# Reading an antibody interface with a NIPSNAP domain-containing protein

The target, a NIPSNAP domain-containing protein: MKILQRGIMKIAPGKMAEAMELNQKLMAISSRYGMPTTGMRMYRPFTGGGDAMHTIVFELEWDSLTEMAAFYEKMMADPEWQAQMSEWDMVLENHQVELYSVMS

The starting antibody Fv: VH: QVQLVQSGAEVKKPGSSVKVSCKASGGTTKSYRTHWVRQAPGQGLEWMGGILLTDGPADYNQRFKGRVTITADESTSTAYMELSSLRSEDTAVYYCARIRRFTYFLPSSNYWGQGTLVTVSS VL: DIVMTQTPLSLSVTPGQPASISCRSSQSLLNYLGLNDLHWYLQKPGQSPQLLIYFAKYRDSGVPDRFSGSGSGTDFTLKISRVEAEDVGVYYCMQRLDDLLTFGQGTKLEIK

This is the structural model for those sequences.
């Protein structure tokens, strides 16, 4: 069963450029472990309410929950990924992750 | 670097209340849970409860049954734990801890305050 | 309510020798992604607890590779391949399922 991962990041005021730089490092690490590109999208609000200017939404499709779990197990073991924790704590106000079953 | 700084040590009489504060500095995230954990002399760690800074009521360990109140002030990034009807067995070091809610996208985050000694004696 | 039980509660080890600590939960700690929501902490004398191992097997940043975690479901083990003097303290397992925390009783590690 295919799974849609949807991440919603609220970036602290004035930290968007730093967050985008951290995201580039994150994508480089992720590609090392074969993160799929199917259904991958990133959104930045064009206009919107109060929090919209500080929001990044990321979407990624997985062939299965097993594939997703295997990928993130590799990521969690990577020292470069582990080292980013304090940097993200300086730029990120909130992060939510939603998982959806893709209906056929 | 995120730091959790707690209020200073307190000496209290039985039957009174204590309110311990925990201020987060050096970070911007509001989506972590702040947990309160106490440690009586020579004893292990005991979870008291936790709260999201931005949302929702606190969760409590039922062992404390209405004696503990956990609150947060988002504007100051400060969490509070108030323990009422103090007894001598409430003498302990009280820790706050920031533990990020589970997420695959970001590394785990785990920070602890320095601890606050509360002594309850007549 | 999830009960966490550690064995042994006290451990005295000659430097350079291995140590092993067991943790058992009253129910499975597997989350919906197949990750064990079981974590190991060390509290050195006079200090706040520090994270060693998260999700049963992943070392936190800066934790030496002589520490390893294993197990799944209800039974978990922390191993130290060669105990050093700086490893003295009390080791706790902790579950976080549903964001409600439970600690084991602790295992005090001492050097012979």
């Amino acid at each position: 069963m295919k799974i849609l991962q949807r991440g919603i990041m609220k970036i602290a005021p004035g930290k968007m450029a730093e967050a985008m730089e951290l995201n580039q490092k994150l994508m480089a690490i992720s590609s090392r472990y074969g993160m799929p590109t199917t259904g991958m999208r990133m959104y930045r609000p064009f206009t919107g309410g109060g929090d919209a200017m500080h929001t990044i939404v990321f979407e990624l499709e997985w062939d299965s929950l097993t594939e997703m779990a295997a990928f993130y197990e590799k990521m969690m073991a990577d020292p470069e990924w582990q080292a980013q924790m304090s940097e993200w704590d300086m730029v990120l106000e909130n992060h939510q992750v939603e998982l959806y079953s893709v209906m056929s | 670097q995120v730091q959790l700084v707690q209020s200073g040590a307190e000496v209290k009489k039985p039957g009174s209340s204590v309110k311990v504060s925990c201020k987060a500095s050096g970070g911007t995230t509001k989506s972590y849970r702040t947990h309160w954990v106490r440690q009586a002399p020579g004893q292990g760690l005991e979870w008291m409860g936790g709260i999201l800074l931005t949302d929702g009521p606190a969760d409590y360990n039922q062992r404390f049954k209405g004696r503990v109140t956990i609150t947060a002030d988002e504007s100051t990034s400060t969490a509070y734990m108030e323990l009422s009807s103090l007894r001598s067995e409430d003498t302990a070091v009280y820790y706050c801890a920031r533990i990020r809610r589970f997420t695959y996208f970001l590394p785990s985050s785990n920070y602890w305050g320095q601890g606050t000694l509360v002594t309850v004696s007549s | 309510d999830i009960v966490m039980t550690q064995t042994p509660l006290s451990l005295s080890v000659t430097p350079g020798q291995p140590a092993s600590i067991s943790c058992r939960s009253s129910q499975s700690l597997l989350n919906y992604l197949g990750l064990n929501d079981l974590h190991w902490y060390l509290q050195k004398p006079g200090q706040s607890p520090q994270l060693l191992i998260y999700f049963a097997k992943y070392r936190d940043s800066g934790v030496p590779d002589r520490f390893s975690g294993s197990g799944s479901g209800t039974d978990f083990t922390l191993k130290i391949s060669r105990v050093e003097a700086e490893d003295v303290g009390v080791y706790y397992c902790m579950q976080r399922l549903d964001d409600l925390l439970t600690f084991g009783q602790g295992t005090k590690l001492e050097i012979k």

The site combines a helical surface, rich in methionines and aromatics such as Y72, M76, W81, M85 and W88, with a strand that includes E93, N94 and H95. The acidic E73 and D89 lie in the helices. Heavy CDR-H1 runs along the strand, CDR-H3 reaches across the helices, and the light chain gathers around M76.

Antibody residues are marked heavy or light and numbered sequentially along each chain; unmarked residues are the target's. All structures and binding outcomes here are computed predictions, not measurements. Each mutant is built from and compared with the best design so far, the incumbent.

## 1. Heavy P107M/S109Y

Q: In CDR-H3, heavy P107 rests against W81, Q82 and M85, and heavy S109 against M85. What happens when both grow?

A: The mutant ranks lower and has no reliable modelled pose. Crowding near M85 is plausible, but neither mutation can be singled out.

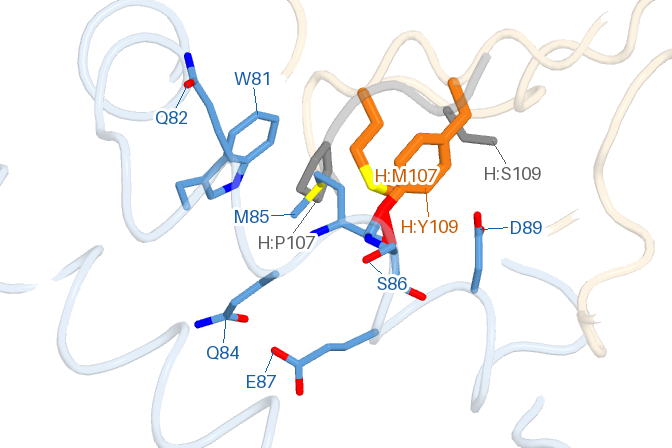
Heavy P107M/S109Y, old side chains gray and new ones orange, with target residues including W81, Q82 and M85 in blue. Here and below, any dashes link polar atoms that lie close in one sampled model; the text goes by what most predictions agree on, which may be fewer bonds.

## 2. Light L35I/Y54K

Q: Light L35 in CDR-L1 touches M76, as does framework residue light Y54, which also hydrogen-bonds to Q82 and the M76 backbone. How do isoleucine and lysine compare?

A: They rank about the same, and the incumbent stays. Isoleucine still touches M76, while lysine leans on Q82. The tyrosine's hydrogen bonds vanish, along with one from light R59 to Q82, suggesting that these are dispensable here.

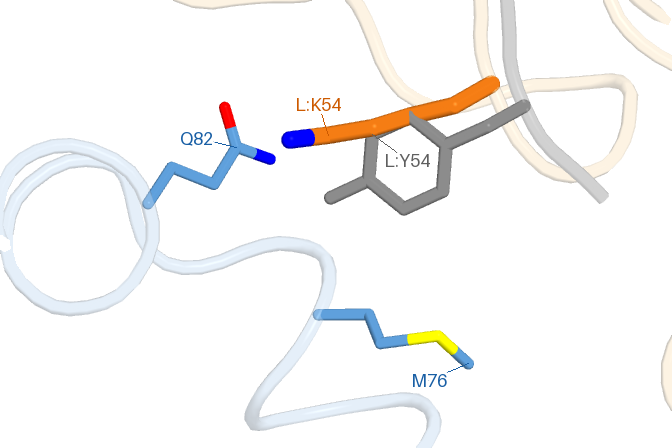
Light Y54K beside M76 and Q82.

## 3. Heavy F105P/P107L

Q: Heavy F105 in CDR-H3 grazes residues including Y72, W81 and H95, while heavy P107 meets W81, Q82 and M85. What if the proline moves to the earlier position and leucine takes its place?

A: This is expected to hurt. No dependable pose emerges, perhaps because relocating a rigid proline reshapes the loop.

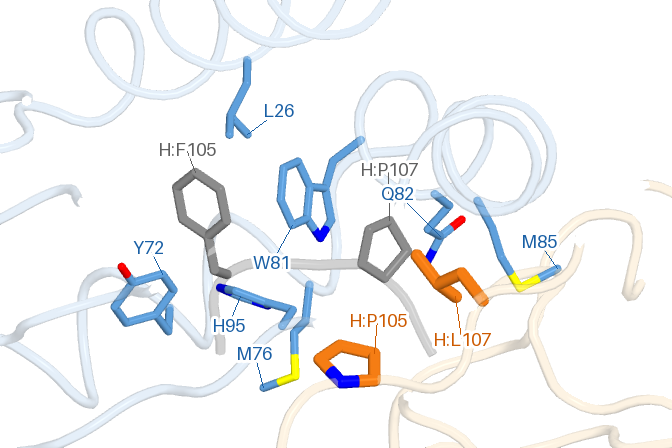
Heavy F105P/P107L laid onto the incumbent's pose, near Y72, W81, M85 and H95.

## 4. Heavy T28L/S108W

Q: Heavy T28 in CDR-H1 touches A12 and M90 and hydrogen-bonds to the backbone of D89, M90 and L92. Heavy S108 in CDR-H3 only brushes M85. What do larger, hydrophobic side chains do?

A: The mutant is predicted to bind worse. Its placement is uncertain, but leucine lacks threonine's hydrogen-bonding hydroxyl, and tryptophan may be too bulky.

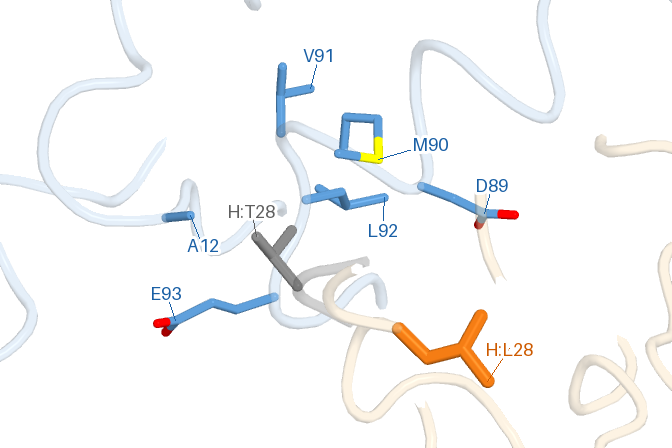
Heavy T28L laid onto the incumbent's pose, near A12, D89, M90 and L92.

## 5. Light L35K/Y58F/D60A

Q: Light L35 touches M76. In CDR-L2, light Y58 covers M76 and A77, and light D60 has no steady partner. What follows from adding a positive charge and removing a hydroxyl and an acid?

A: The mutant ranks higher and becomes the incumbent. Lysine keeps M76 and forms a salt bridge with E73, phenylalanine adds E73 to its contacts, and alanine skims Q82. Light Y32 loses L99. Better charge matching near E73 probably contributes, though no mutation is tested alone.

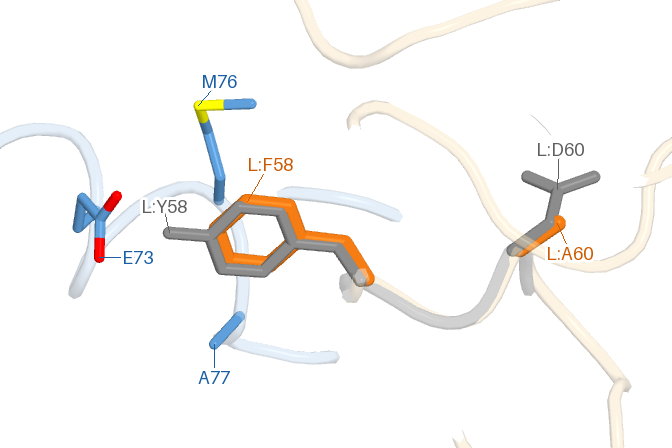
Light Y58F/D60A with E73, M76 and A77.

## 6. Heavy S108G and light F58G

Q: Heavy S108 brushes M85, and light F58 lies across E73, M76 and A77. What if both become glycine?

A: The pair is expected to reduce affinity. Both glycines make only glancing contacts, heavy L106 loses W88, and light R59 loses its bond to Q82. Removing the ring likely costs useful packing.

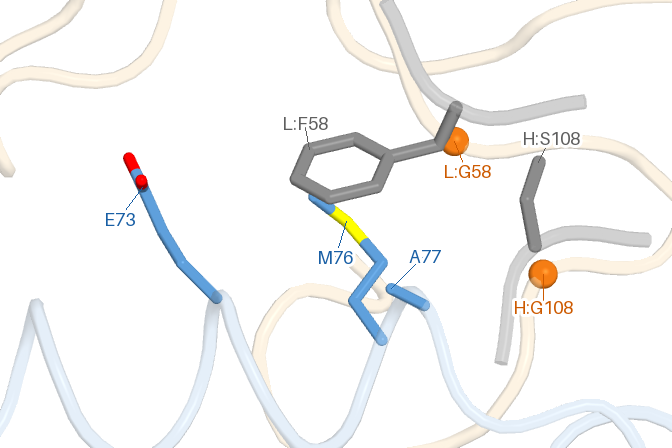
Light F58G and heavy S108G with E73, M76 and A77.

## 7. Heavy T103I and light K57F

Q: Heavy T103 in CDR-H3 scarcely reaches H95, while light K57 in CDR-L2 forms a salt bridge with E73. How do hydrophobic replacements fare?

A: They rank lower. Isoleucine only grazes W81, and phenylalanine finds no steady partner, so the salt bridge seems to be lost for little return.

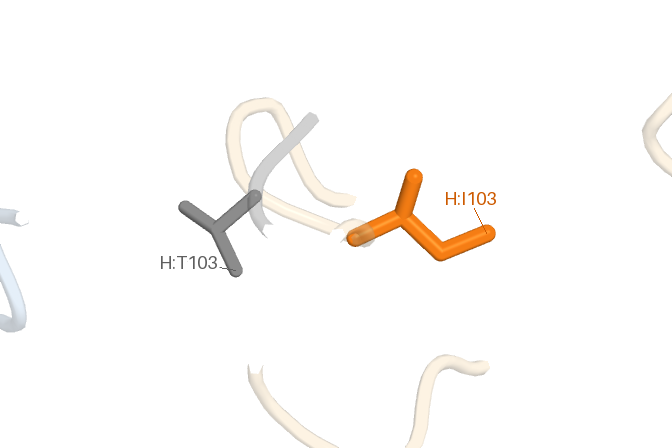
Heavy T103I, with the old binder laid onto the new pose and no target residue close enough to draw.

## 8. Heavy K30R/T103L/Y111H

Q: Heavy K30 in CDR-H1 pairs its backbone with that of E93, heavy T103 skims H95, and heavy Y111 in CDR-H3 touches and hydrogen-bonds to D89. What does changing all three do?

A: Predicted binding is far worse, with no trustworthy pose to inspect. One possibility is that the shorter histidine cannot reach D89.

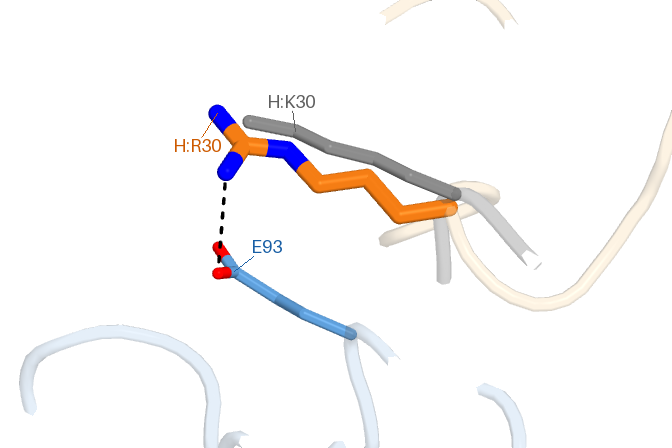
Heavy K30R beside E93.

## 9. Heavy S31D and light D37H

Q: Heavy S31 in CDR-H1 touches N94, and light D37 in CDR-L1 has no steady target contact. What if one chain gains an acid and the other loses one?

A: This is expected to help, and both mutations carry forward. Aspartate keeps N94 and hydrogen-bonds to the H95 backbone, while heavy T28 gains a bond to the V91 backbone. A closer fit along the strand may be responsible, though the histidine, also without steady contact, could act indirectly.

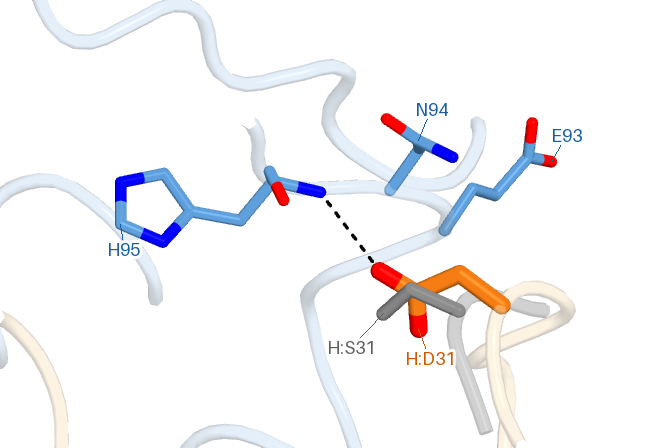
Heavy S31D alongside E93, N94 and H95.

## 10. Heavy L106K and light Y54T/F58W

Q: Heavy L106 in CDR-H3 nestles against W88 and H95. Light Y54 engages M76 and Q82, and light F58 covers E73, M76 and A77. How does this triple mutant compare?

A: It ranks far lower and cannot be placed with confidence. Putting lysine's charge among aromatic rings is a likely cost, although the light mutations may share the blame.

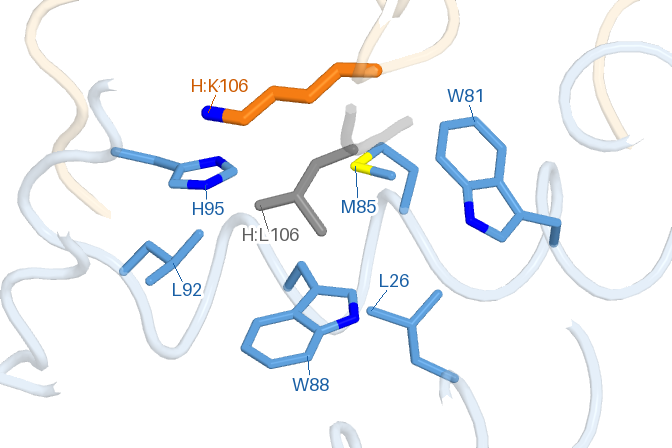
Heavy L106K among W81, M85, W88 and H95.

## 11. Heavy F105I/L106T and light Y54V

Q: Heavy F105 touches H95, heavy L106 meets W88 and H95, and light Y54 holds M76 and Q82. What do smaller, beta-branched residues do?

A: They are predicted to bind worse. Isoleucine shifts to Q5, Y72 and V97, threonine moves to M85, and valine hardly reaches M76. The new contacts apparently fail to replace those with W88 and H95.

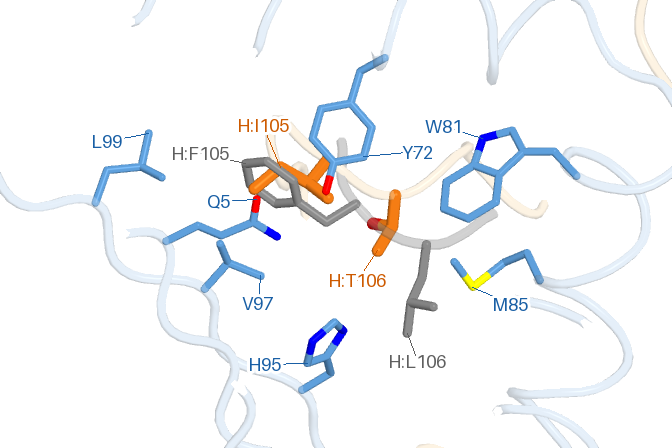
Heavy F105I/L106T with Q5, Y72, M85, H95 and V97.

## 12. Heavy T28S/T29H

Q: Heavy T28 touches A12 and M90 and bonds to the backbone of D89, V91 and L92. Heavy T29 pairs backbones with L92. What comes of replacing both threonines?

A: The change is expected to hurt. Serine touches E93 and histidine touches D89, but the hydrogen bonds are gone. The loop seems to slip despite serine retaining a hydroxyl.

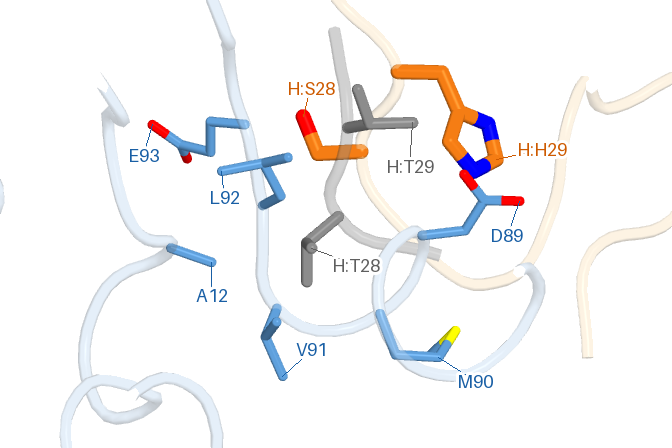
Heavy T28S/T29H near A12, D89, L92 and E93.

## 13. Heavy T29R/T34M

Q: In CDR-H1, heavy T29 bonds to L92 through its backbone, and heavy T34 has no steady target contact. What do longer side chains bring?

A: They are expected to enhance affinity, making this the incumbent. Arginine preserves the backbone bond, lies against D89 and L92, and forms a salt bridge with D89. Methionine makes no steady contact, while heavy Y104 gains M76. The salt bridge is the likeliest explanation, though an indirect role for methionine remains possible.

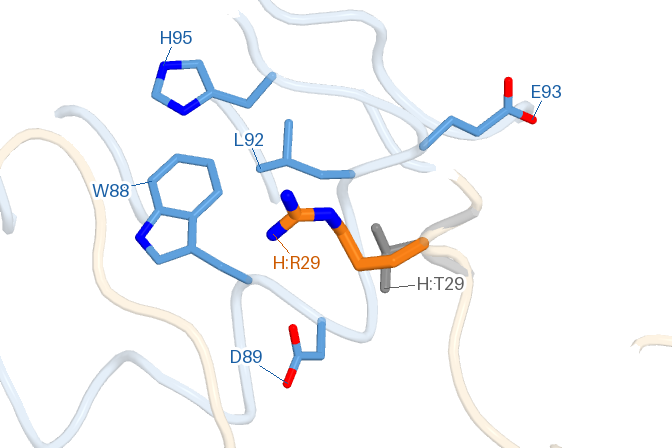
Heavy T29R with W88, D89 and L92.

## 14. Heavy R29Y/Y111K

Q: Both residues engage D89, heavy R29 by a salt bridge and heavy Y111 by a hydrogen bond. What if positive charge and aromatic ring trade places?

A: The mutant ranks lower. Tyrosine makes backbone bonds with D89 and L92 and lies along L92 to N94, but lysine finds no steady partner. Heavy V2 gains contact with D89, and heavy D31 loses its H95 bond. Losing the side-chain bonds to D89 probably outweighs the gains.

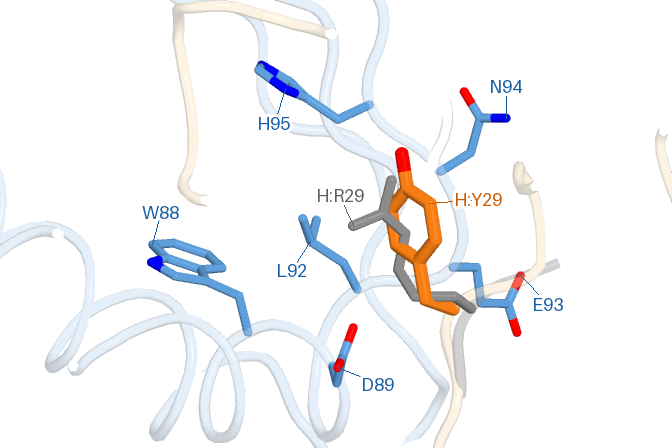
Heavy R29Y with D89, L92, E93 and N94.

## 15. Heavy T28I/P107I/S109I

Q: Heavy T28 bonds to the target backbone, heavy P107 now meets W81, Q84, M85 and W88, and heavy S109 touches M85 and bonds to D89. How does isoleucine fare at all three?

A: The mutant is predicted to bind far worse. Heavy I28 still packs but makes no hydrogen bonds, heavy I107 only brushes M76, and heavy I109 has no steady contact. Heavy R29, heavy Y104 and heavy L106 lose interactions too, suggesting that both loops are displaced.

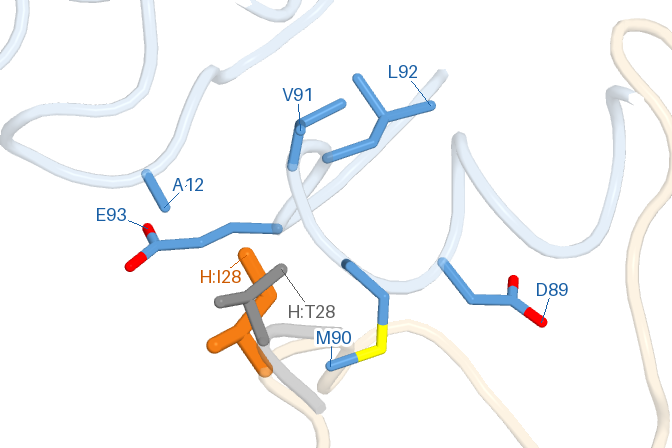
Heavy T28I beside A12, M90, V91 and L92.

## 16. Heavy R29H/S109H

Q: Heavy R29 pairs with the charge of D89, and heavy S109 hydrogen-bonds to the same residue. What happens with histidine in both places?

A: A large drop in affinity is predicted. The histidines retain L92 and M85 respectively, but neither engages D89, and heavy Y111 stops packing against it. This again points to the network around D89.

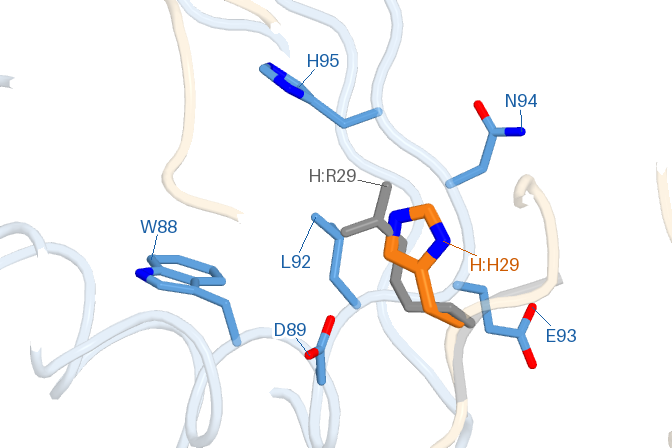
Heavy R29H near D89, L92 and E93.

## 17. Heavy G26P/Y104W

Q: Heavy G26 in CDR-H1 grazes M90, and heavy Y104 in CDR-H3 rests on Y72 and M76. What do a stiffer backbone and a larger ring do?

A: They are expected to hurt greatly. Proline presses on M90 and tryptophan moves to M68 and A69. Heavy R29 gains E93 and heavy Y32 bonds to D89, but heavy T28 loses A12 and its D89 bonds. Proline may distort CDR-H1, or tryptophan may shift the whole fit.

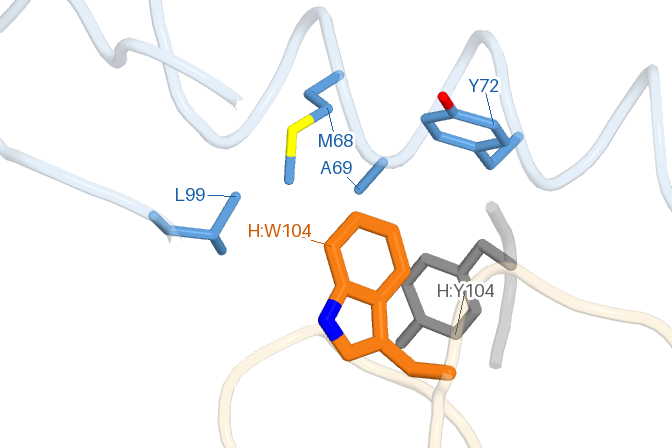
Heavy Y104W near M68, A69, Y72 and L99, with the old binder laid onto the new pose.

## The final design and what the target favors

Mutant 13 is the overall best: VH: QVQLVQSGAEVKKPGSSVKVSCKASGGTRKDYRMHWVRQAPGQGLEWMGGILLTDGPADYNQRFKGRVTITADESTSTAYMELSSLRSEDTAVYYCARIRRFTYFLPSSNYWGQGTLVTVSS VL: DIVMTQTPLSLSVTPGQPASISCRSSQSLLNYLGKNHLHWYLQKPGQSPQLLIYFAKFRASGVPDRFSGSGSGTDFTLKISRVEAEDVGVYYCMQRLDDLLTFGQGTKLEIK

It carries heavy T29R/S31D/T34M and light L35K/D37H/Y58F/D60A. It ranks far higher than the start, and its predicted interface is moderately confident.

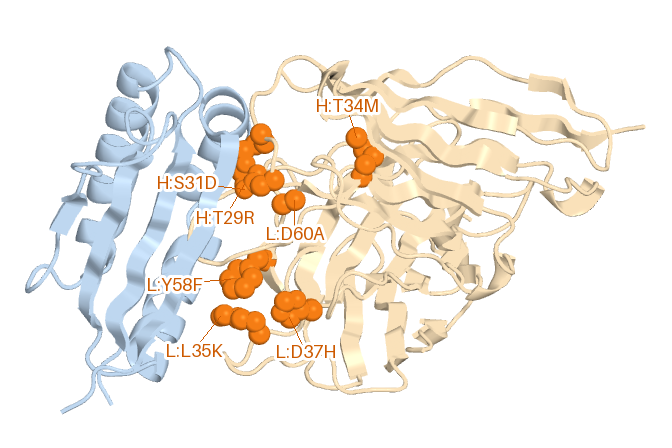
The final complex, target pale blue and binder pale orange, with side chains that differ from the start as orange spheres.

Because every mutant combines mutations, preferences at single positions are inferences. Along the strand and the residues just before it, the predictions favor a CDR-H1 that bonds to the target backbone, with threonine at heavy 28 and aspartate at heavy 31. They also favor partners for the two helical acids: heavy R29, heavy R98, heavy S109 and heavy Y111 around D89, and lysines at light 35 and 57 for E73.

On the hydrophobic surface, they favor keeping tyrosine, phenylalanine, leucine and proline at heavy 104 to 107, with phenylalanine at light 58 over M76. Light 54 appears more tolerant, at least of lysine. They disfavor replacing heavy T28, enlarging heavy 107 or 109, making heavy 106 polar or charged, combining proline at heavy 26 with tryptophan at heavy 104, and stripping partners from D89 or E73.